# A helical minibinder against a Rossmann-fold oxidoreductase

The target is an oxidoreductase-family protein from Bacillota with an NAD-binding Rossmann fold, and the sequence may cover just one of its domains.

Target: MERKIRWGLLGSGSIVDRWICGAKQLNDVEIVAVSSRTIESAQKMAQKHDIPLALEYEALLKRTDIDVVYIPVPHPAHKKMAIMAMEHGKSVLVEKPACVNEGELIEVLECAQNNNVFFMYKIFSDDEQDKVIIK

Starting binder: MTKEKVKEIADKIAEELKENMGFDIEYEDDTIRIFDKNGKKIGEVSDSDADLLILKLIILLINILKRQ

Folding the sequences together gives this model.
């Protein structure tokens, strides 16, 4: 029996609702905690989806029982959140990064390498090729 | 999203995985399967909703990478 991969969610908008619905259909995913701009929003999301913990951002990142974090938040906080998460030993999935330029991407990928974690982001847009970066 | 778009995305992911890890991806009948460099199936996701299929694929990939 394979170990479940343990996820923390750094947001509470509708895109997170859809992410959770997909993730719950998978057998090897555990959603441990959710954080949001306010603890009230995190608590509502946690209650809605039966997530055990609603935590502030830093408290979520300090947990030792979370392997990967999902960051749906667009620029400007997106890069800083990803770097802080990776510095706490978390691998990162970033949703639809509106502000990724080449320099910012290089900085994030170096952070992932330096912390021995991976970073993935996806761009799914109607007007260009979709991209998935796995490093 | 259309099934043609799903195939385009899956093909691009397959290229990345092949180059970086030697993995292969097969897409058939609303199902995507991932095979390691030795040909062993290491993951599988299915959904008739194209957006959910790709979402599941991304999560599956991350789970596989964390186990490496």
């Amino acid at each position: 029996m394979e170990r479940k991969i343990r996820w923390g969610l750094l947001g509470s908008g509708s895109i997170v609702d859809r992410w959770i619905c997909g993730a719950k259909q998978l057998n090897d995913v555990e959603i441990v905690a959710v954080s949001s701009r306010t603890i009230e929003s995190a608590q509502k999301m946690a209650q809605k989806h039966d997530i055990p913990l609603a935590l502030e951002y830093e408290a979520l990142l300090k947990r030792t029982d979370i392997d990967v974090v999902y960051i749906p938040v667009p620029h400007p906080a997106h890069k800083k959140m990803a770097i802080m998460a990776m510095e706490h030993g978390k691998s990162v999935l970033v949703e639809k990064p509106a502000c990724v330029n080449e320099g910012e991407l290089i900085e994030v990928l170096e952070c992932a390498q330096n912390n021995n974690v991976f970073f993935m982001y996806k761009i799914f847009s109607d007007d260009e090729q979709d991209k998935v970066i796995i490093k | 999203m259309t099934k043609e778009k799903v195939k385009e995305i899956a093909d691009k992911i397959a290229e990345e995985l092949k180059e970086n890890m030697g993995f292969d991806i097969e897409y058939e009948d609303d199902t995507i399967r991932i095979f390691d460099k030795n040909g062993k199936k290491i993951g599988e996701v299915s959904d008739s909703d194209a957006d959910l299929l790709i979402l599941k694929l991304i999560i599956l990939l991350i789970n596989i990478l964390k186990r490496q």

All structures and binding effects described here come from computation, not from experiment.

The binder's second helix lies along a largely hydrophobic surface, formed by target Trp19, Gly22, Ala23 and Leu26 and the strand residues Trp7, Val68, Leu93, Phe118 and Met120. It runs from near target Arg18 to the acidic target residues Glu2 and Asp28. The binder's first helix meets target Phe124, Asp130 and Val132.

Every change is to a binder residue. Each variant is built on and compared with the current lead, the best design so far, which at first is the starting binder.

## The second helix and its polar end

The first variant has aspartate in place of Asn63, which rests against target Ile5 and Asp28 and hydrogen-bonds to target Trp7 and Asp28. The predicted effect is a decrease in binding. No reliable bound structure emerges, but repulsion between the new carboxylate and Asp28 is a likely cause.

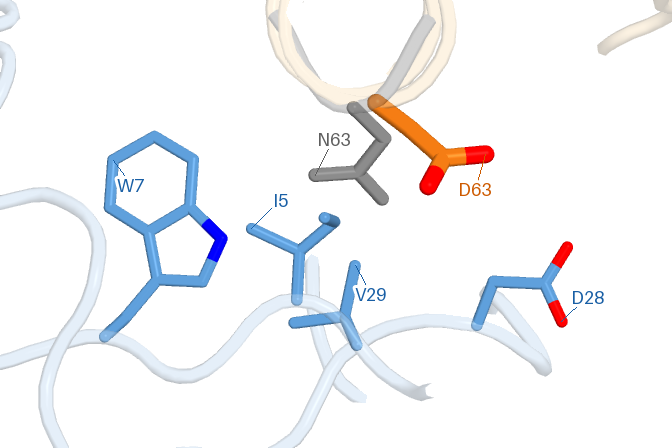
Aspartate (orange) in place of Asn63 (gray), with target Ile5, Trp7 and Asp28 in blue. Throughout, dashed lines are the polar contacts of just the one model drawn; some don't hold up in repeat predictions, and the text doesn't count them.

The next variant combines glutamate in place of Lys5, arginine in place of Lys56 and leucine in place of Ile59. On the target, Lys5 pairs with Asp130, Lys56 meets Gln25 and Leu26, and Ile59 lies against Trp19, Ala23 and Leu26. The computed call is worse. The binder's placement is uncertain, and although the charge reversal near Asp130 is suspect, no change can be blamed alone.

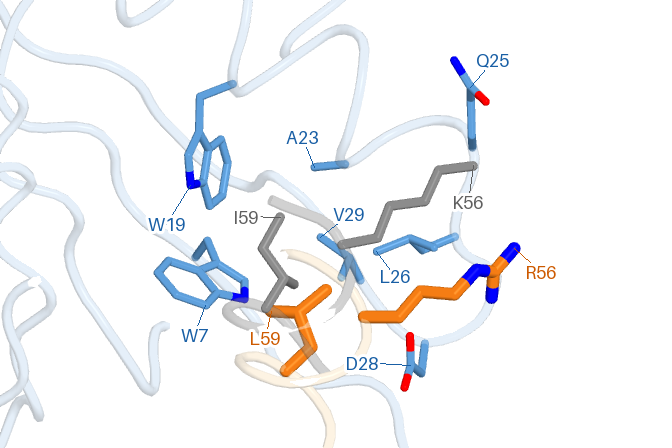
Leucine in place of Ile59 and arginine in place of Lys56, near target Trp19, Gln25 and Leu26.

Asparagine in place of Arg67 alters a residue that touches target Ile5, forms salt bridges with target Glu2 and Asp28, and hydrogen-bonds to the backbone of target Arg3. This form is predicted to perform worse than the current lead. Its contacts are unresolved, but a short, neutral amide cannot supply those salt bridges.

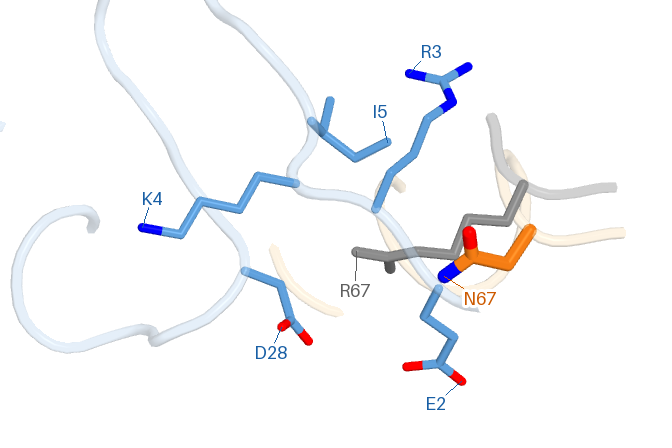
Asparagine in place of Arg67, beside target Glu2, Arg3 and Asp28.

## Both ends of the second helix

Another variant has methionine in place of Leu52, which leans on target Arg18. Predicted binding increases, and this becomes the current lead. Met52 settles against target Gly22, while binder Lys56 loses touch with target Leu26. Glycine leaves a hollow on a helix surface, which a flexible, unbranched side chain may reach more easily.

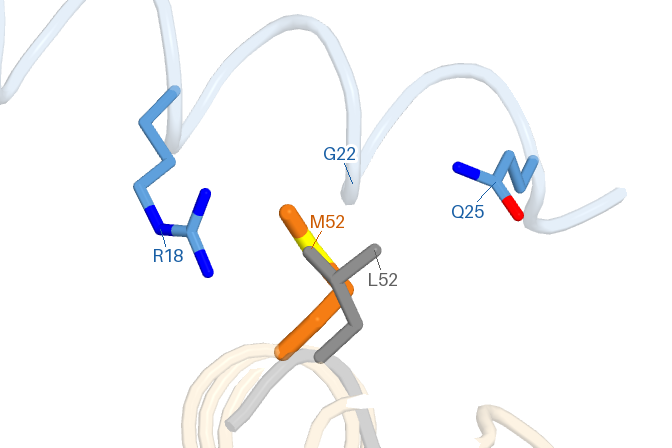
Methionine in place of Leu52, with target Arg18, Gly22 and Gln25.

Next come tyrosine in place of Ile13, aspartate in place of Met52 and phenylalanine in place of Lys66. Ile13 touches target Val132, Met52 covers target Gly22, and Lys66 lies along target Ile5, Asp67, Val68 and Phe118 while hydrogen-bonding to Ser91. The prediction comes out worse. Tyr13 adds target Ile123 and Asp52 pairs with target Arg18, but Phe66 cannot make the bond to Ser91, and binder Asn63 loses its bond to target Trp7. Those losses, with the uncovering of Gly22, may outweigh the gains.

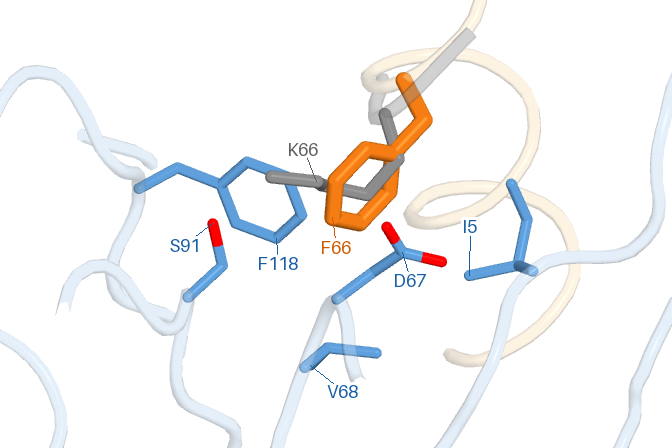
Phenylalanine in place of Lys66, among target Ile5, Val68, Ser91 and Phe118.

Serine in place of Asp49, the salt-bridge partner of target Arg18, is combined with glutamate in place of Asn63 and arginine in place of Lys66, whose hydrogen bonds reach target Trp7, Asp28 and Ser91. This form is expected to perform far worse than the current lead. It has no dependable bound structure, though an acid again occupies the position next to Asp28 and may contribute.

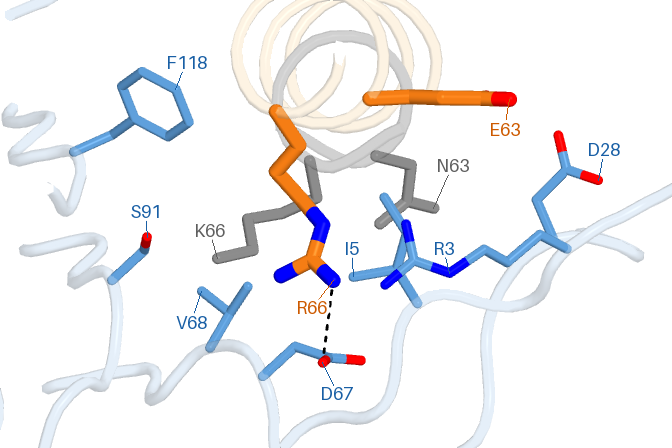
Arginine in place of Lys66 and glutamate in place of Asn63, near target Asp28, Asp67 and Ser91.

Glutamine goes in place of Arg67, which in the current lead contacts target Glu2 and Ile5 and pairs with target Asp28. Modelled binding decreases. Gln67 reaches Glu2 and the backbone of target Arg3, but the salt bridge is gone, as is the bond from binder Asn63 to target Trp7. Polarity alone seems a poor substitute for charge.

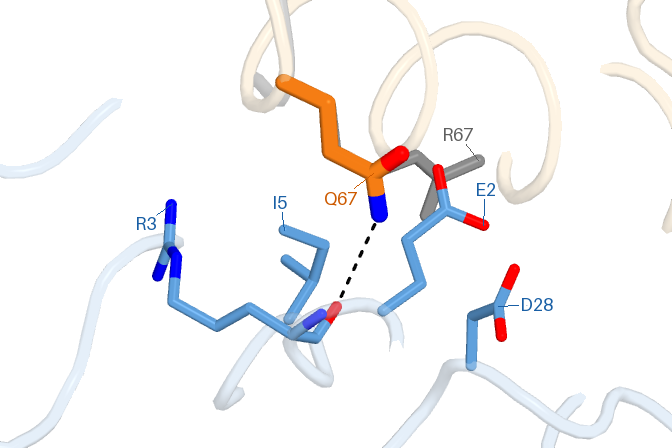
Glutamine in place of Arg67, with target Glu2, Arg3 and Asp28.

Isoleucine in place of Met52 changes the side chain lying over target Gly22. The computed verdict is far worse. Ile52 only grazes target Arg18, Gly22 and Gln25. Since both residues are hydrophobic, shape is the likely difference: isoleucine branches close to the backbone and has less reach.

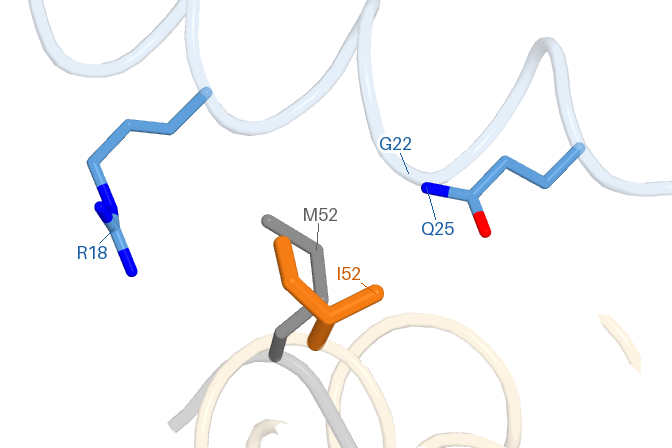
Isoleucine in place of Met52, facing target Arg18, Gly22 and Gln25.

## The first helix and the target's acidic edges

One variant carries lysine in place of Ile9, glutamine in place of Leu17 and histidine in place of Lys56. In the current lead Ile9 touches target Asp130, Leu17 has no lasting target contact, and Lys56 hydrogen-bonds to target Gln25. Its predicted performance falls far below the lead's. No trustworthy complex is available to explain this, although replacing hydrophobic residues with polar ones could unsettle the first helix.

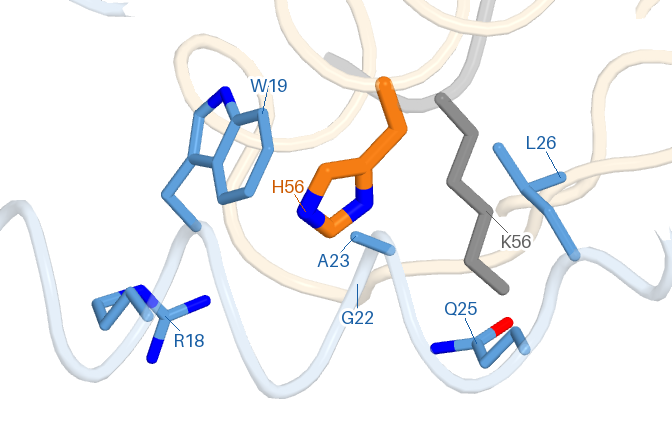
Histidine in place of Lys56, near target Gly22, Gln25 and Leu26.

Phenylalanine in place of Asn63 puts a ring where an amide hydrogen-bonds to target Trp7 and Asp28. The expected effect on binding is a decrease. Phe63 still lies against target Ile5 and Asp28 but makes neither bond, and binder Arg67 loses its salt bridge to Asp28. Packing apparently cannot replace this polar network.

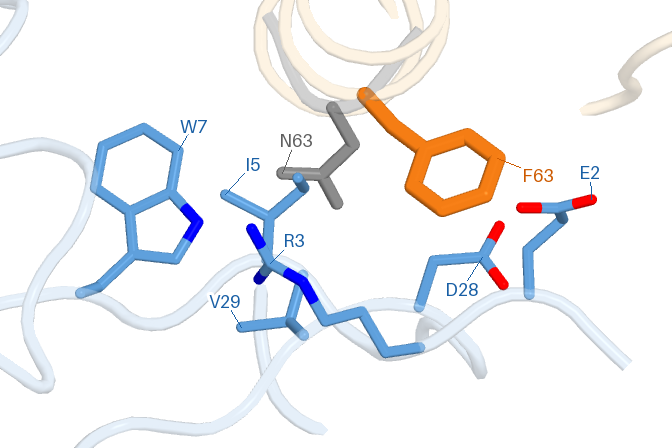
Phenylalanine in place of Asn63, beside target Ile5, Trp7 and Asp28.

Asparagine in place of Arg67, the partner of target Asp28, returns on the lead that carries Met52. The computed call is again worse. Asn67 holds only the backbone of target Arg3, and binder Asn63 loses its bond to target Trp7. New contacts from binder Lys5 and Lys12 to target Asp130 do not appear to compensate.

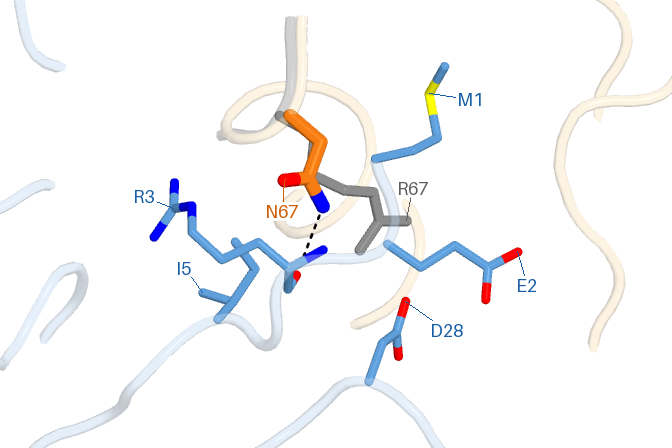
Asparagine in place of Arg67, with target Glu2, Arg3, Ile5 and Asp28.

Glutamate in place of Arg67 reverses the charge that faces target Glu2 and Asp28. Against the target, this form is predicted to do far worse than the current lead. The binder cannot be placed with confidence. Repulsion added to a missing salt bridge would explain why it fares worse than the amides.

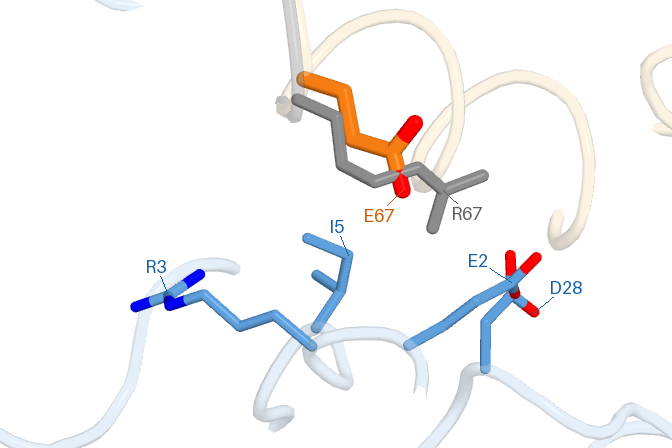
Glutamate in place of Arg67, near target Glu2 and Asp28.

Arginine goes in place of Lys5, which in the current lead merely brushes target Ser125, Glu128, Gln129 and Asp130. Predicted binding is essentially unchanged, and the lead keeps its lysine. Arg5 forms a salt bridge with Asp130 and a hydrogen bond to the Ser125 backbone. Such bonds may gain little because they replace similar ones with water.

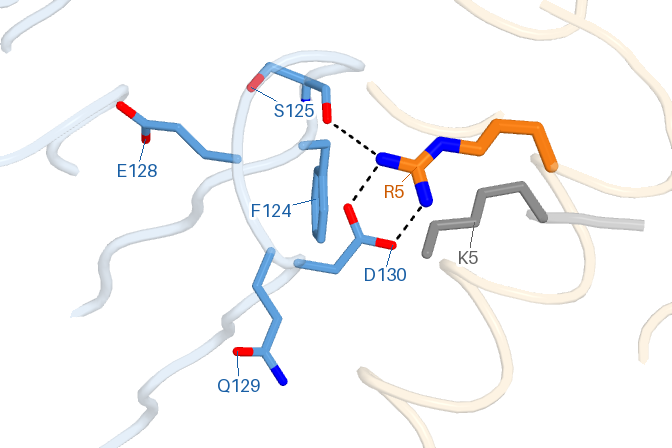
Arginine in place of Lys5, with target Ser125, Glu128, Gln129 and Asp130.

Tyrosine in place of Arg67 brings an aromatic ring to the position that meets target Glu2, Ile5 and Asp28. The modelled result is far worse. No clear bound arrangement is found, but the outcome suggests that bulk and a hydroxyl group cannot stand in for a flexible cation.

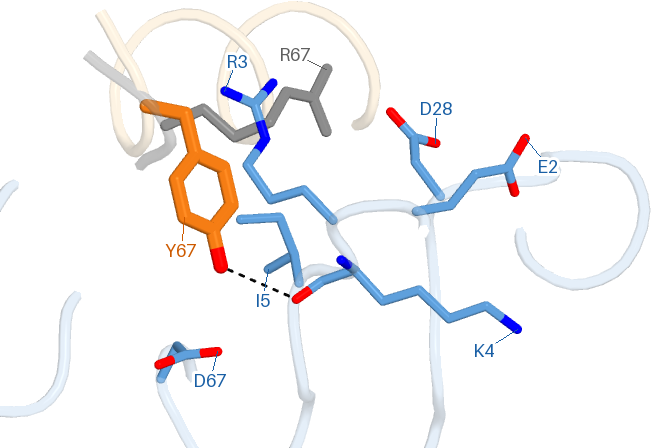
Tyrosine in place of Arg67, near target Glu2, Ile5 and Asp28.

## The hydrophobic centre and the periphery

Glutamine in place of Met52 comes with tryptophan in place of Ile59 and tyrosine in place of Asn63. On the target, Met52 covers Gly22, Ile59 meets Trp19, Ala23 and Leu26, and Asn63 bonds to Trp7 and Asp28. This form is expected to bind far less well than the current lead.

Trp59 spreads onto target Trp7, Gly22 and Val29, and Gln52 bonds to the backbone of target Arg18. However, Tyr63 lacks the asparagine's hydrogen bonds, binder Leu55 leaves Gly22, and binder Arg67 loses its salt bridge. The large rings may crowd their neighbours out of position.

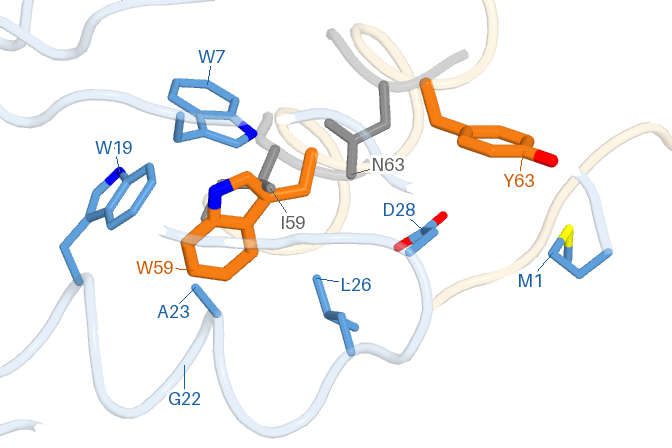
Tryptophan in place of Ile59 and tyrosine in place of Asn63, among target Trp7, Trp19, Leu26 and Asp28.

Serine in place of the binder's Met1 alters a terminal residue with no persistent target contact. Computed binding stays about level, and the change is not kept. Ser1 finds no steady partner either, which probably accounts for the indifference.

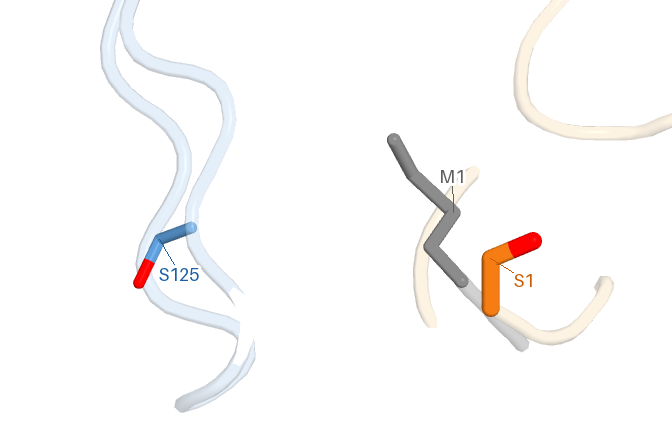
Serine in place of binder Met1, with target Ser125.

Methionine goes in place of Ile62, which sits among target Trp7, Val68, Leu93, Phe118 and Met120. The computed call is better, making this the current lead. Met62 trades Leu93 for target Ser91 and keeps the rest. Elsewhere, binder Lys12 bonds to the backbone of target Asp130, binder Leu17 reaches target Ile134, and binder Lys66 leaves Phe118. A more pliable side chain may let the whole binder seat more comfortably.

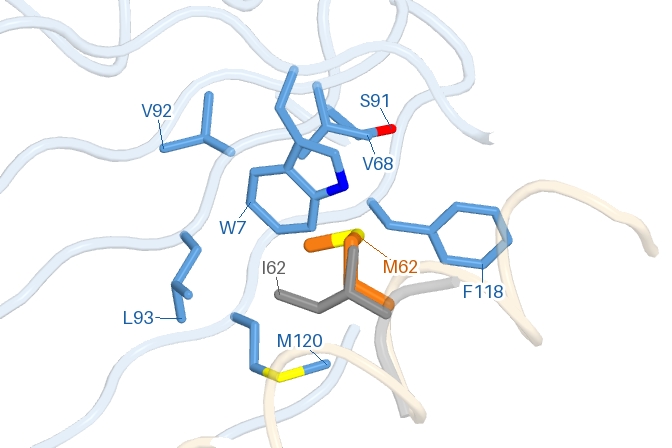
Methionine in place of Ile62, among target Trp7, Val68, Ser91, Phe118 and Met120.

The following variant has leucine in place of Lys12, glycine in place of Ala14 and valine in place of Lys66. Lys12 bonds to the backbone of target Asp130, Ala14 has no regular target partner, and Lys66 contacts target Ile5, Asp67, Val68 and Ser91. This form is predicted to outperform the current lead, and all three changes are carried forward.

Leu12 rests on target Lys131, Val66 fits against Ile5 and Val68, and Gly14 stays out of contact. Several interactions disappear, including the lysines' hydrogen bonds. Nonpolar side chains may be cheaper to bury here than charged ones, but the gain cannot be assigned to any one change.

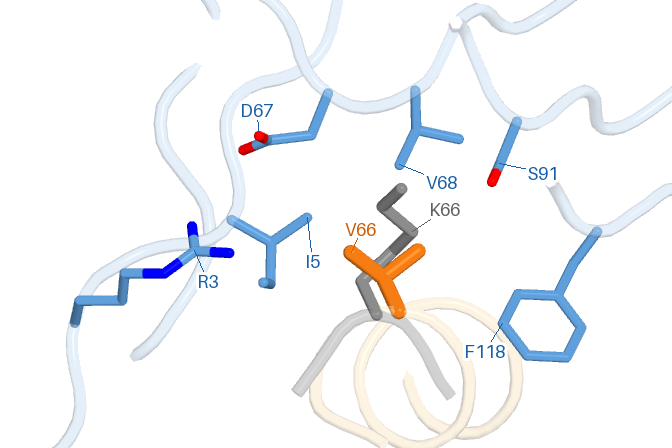
Valine in place of Lys66, beside target Ile5, Asp67, Val68 and Ser91.

Isoleucine in place of Met52 is then joined by leucine in place of Ile59 and valine in place of Met62. On the target, Met52 now touches Arg18 and Gly22, Ile59 touches Trp7, Trp19, Ala23 and Leu26, and Met62 touches Trp7, Val68, Leu93 and Met120. Predicted binding shows a large decrease.

Leu59 keeps the same partners, but Ile52 hardly reaches the target, and Val62 gives up Leu93 and Met120 while gaining target Phe118. Binder Asn63 also loses its bond to Trp7. Isoleucine at position 52 is damaging by itself in an earlier variant, so it probably contributes here.

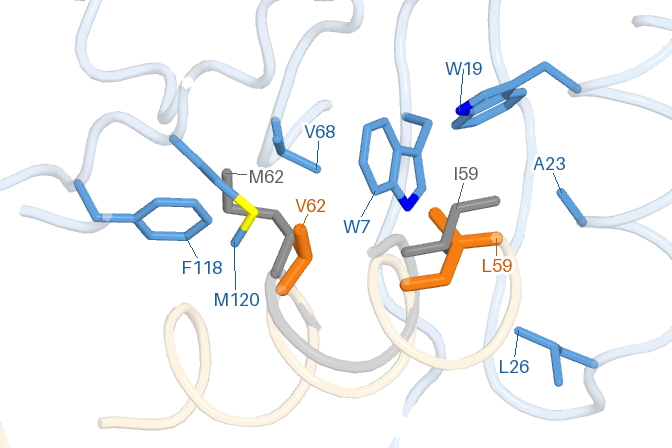
Valine in place of Met62 and leucine in place of Ile59, with target Trp7, Trp19, Val68 and Met120.

## The interface as a whole

The best design carries Leu12, Gly14, Met52, Met62 and Val66. It is predicted to bind far better than the starting binder, and its interface is modelled with confidence.

Final binder: MTKEKVKEIADLIGEELKENMGFDIEYEDDTIRIFDKNGKKIGEVSDSDADMLILKLIILLMNILVRQ

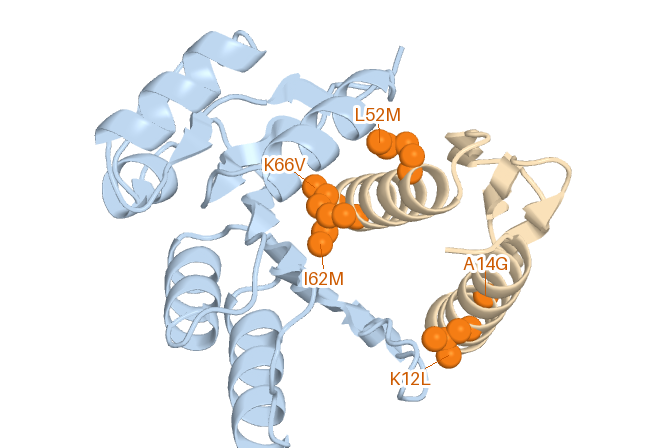
The final complex, with the target in pale blue, the binder in pale orange and side chains that differ from the start as orange spheres.

The predictions favor a helix with a continuous hydrophobic face, here binder Leu55, Ile58, Ile59 and Met62, laid across the target's Trp7, Trp19, Leu93 and Met120. Flexible methionine is preferred at binder position 52, over target Gly22, and at position 62, against the target's strands. Leu12 and Val66 also suit the binder, though the evidence covers them only together with Gly14. Every variant with isoleucine or a polar residue at position 52 is predicted to bind less well.

At the end of that helix, the predictions favor specific polar groups: binder Asn63 to hydrogen-bond with target Trp7 and Asp28, and binder Arg67 to pair with target Glu2 and Asp28. Acids and aromatic rings are best avoided at both positions, as are neutral amides at 67. Contacts added elsewhere do not rescue any modelled variant that disturbs this network.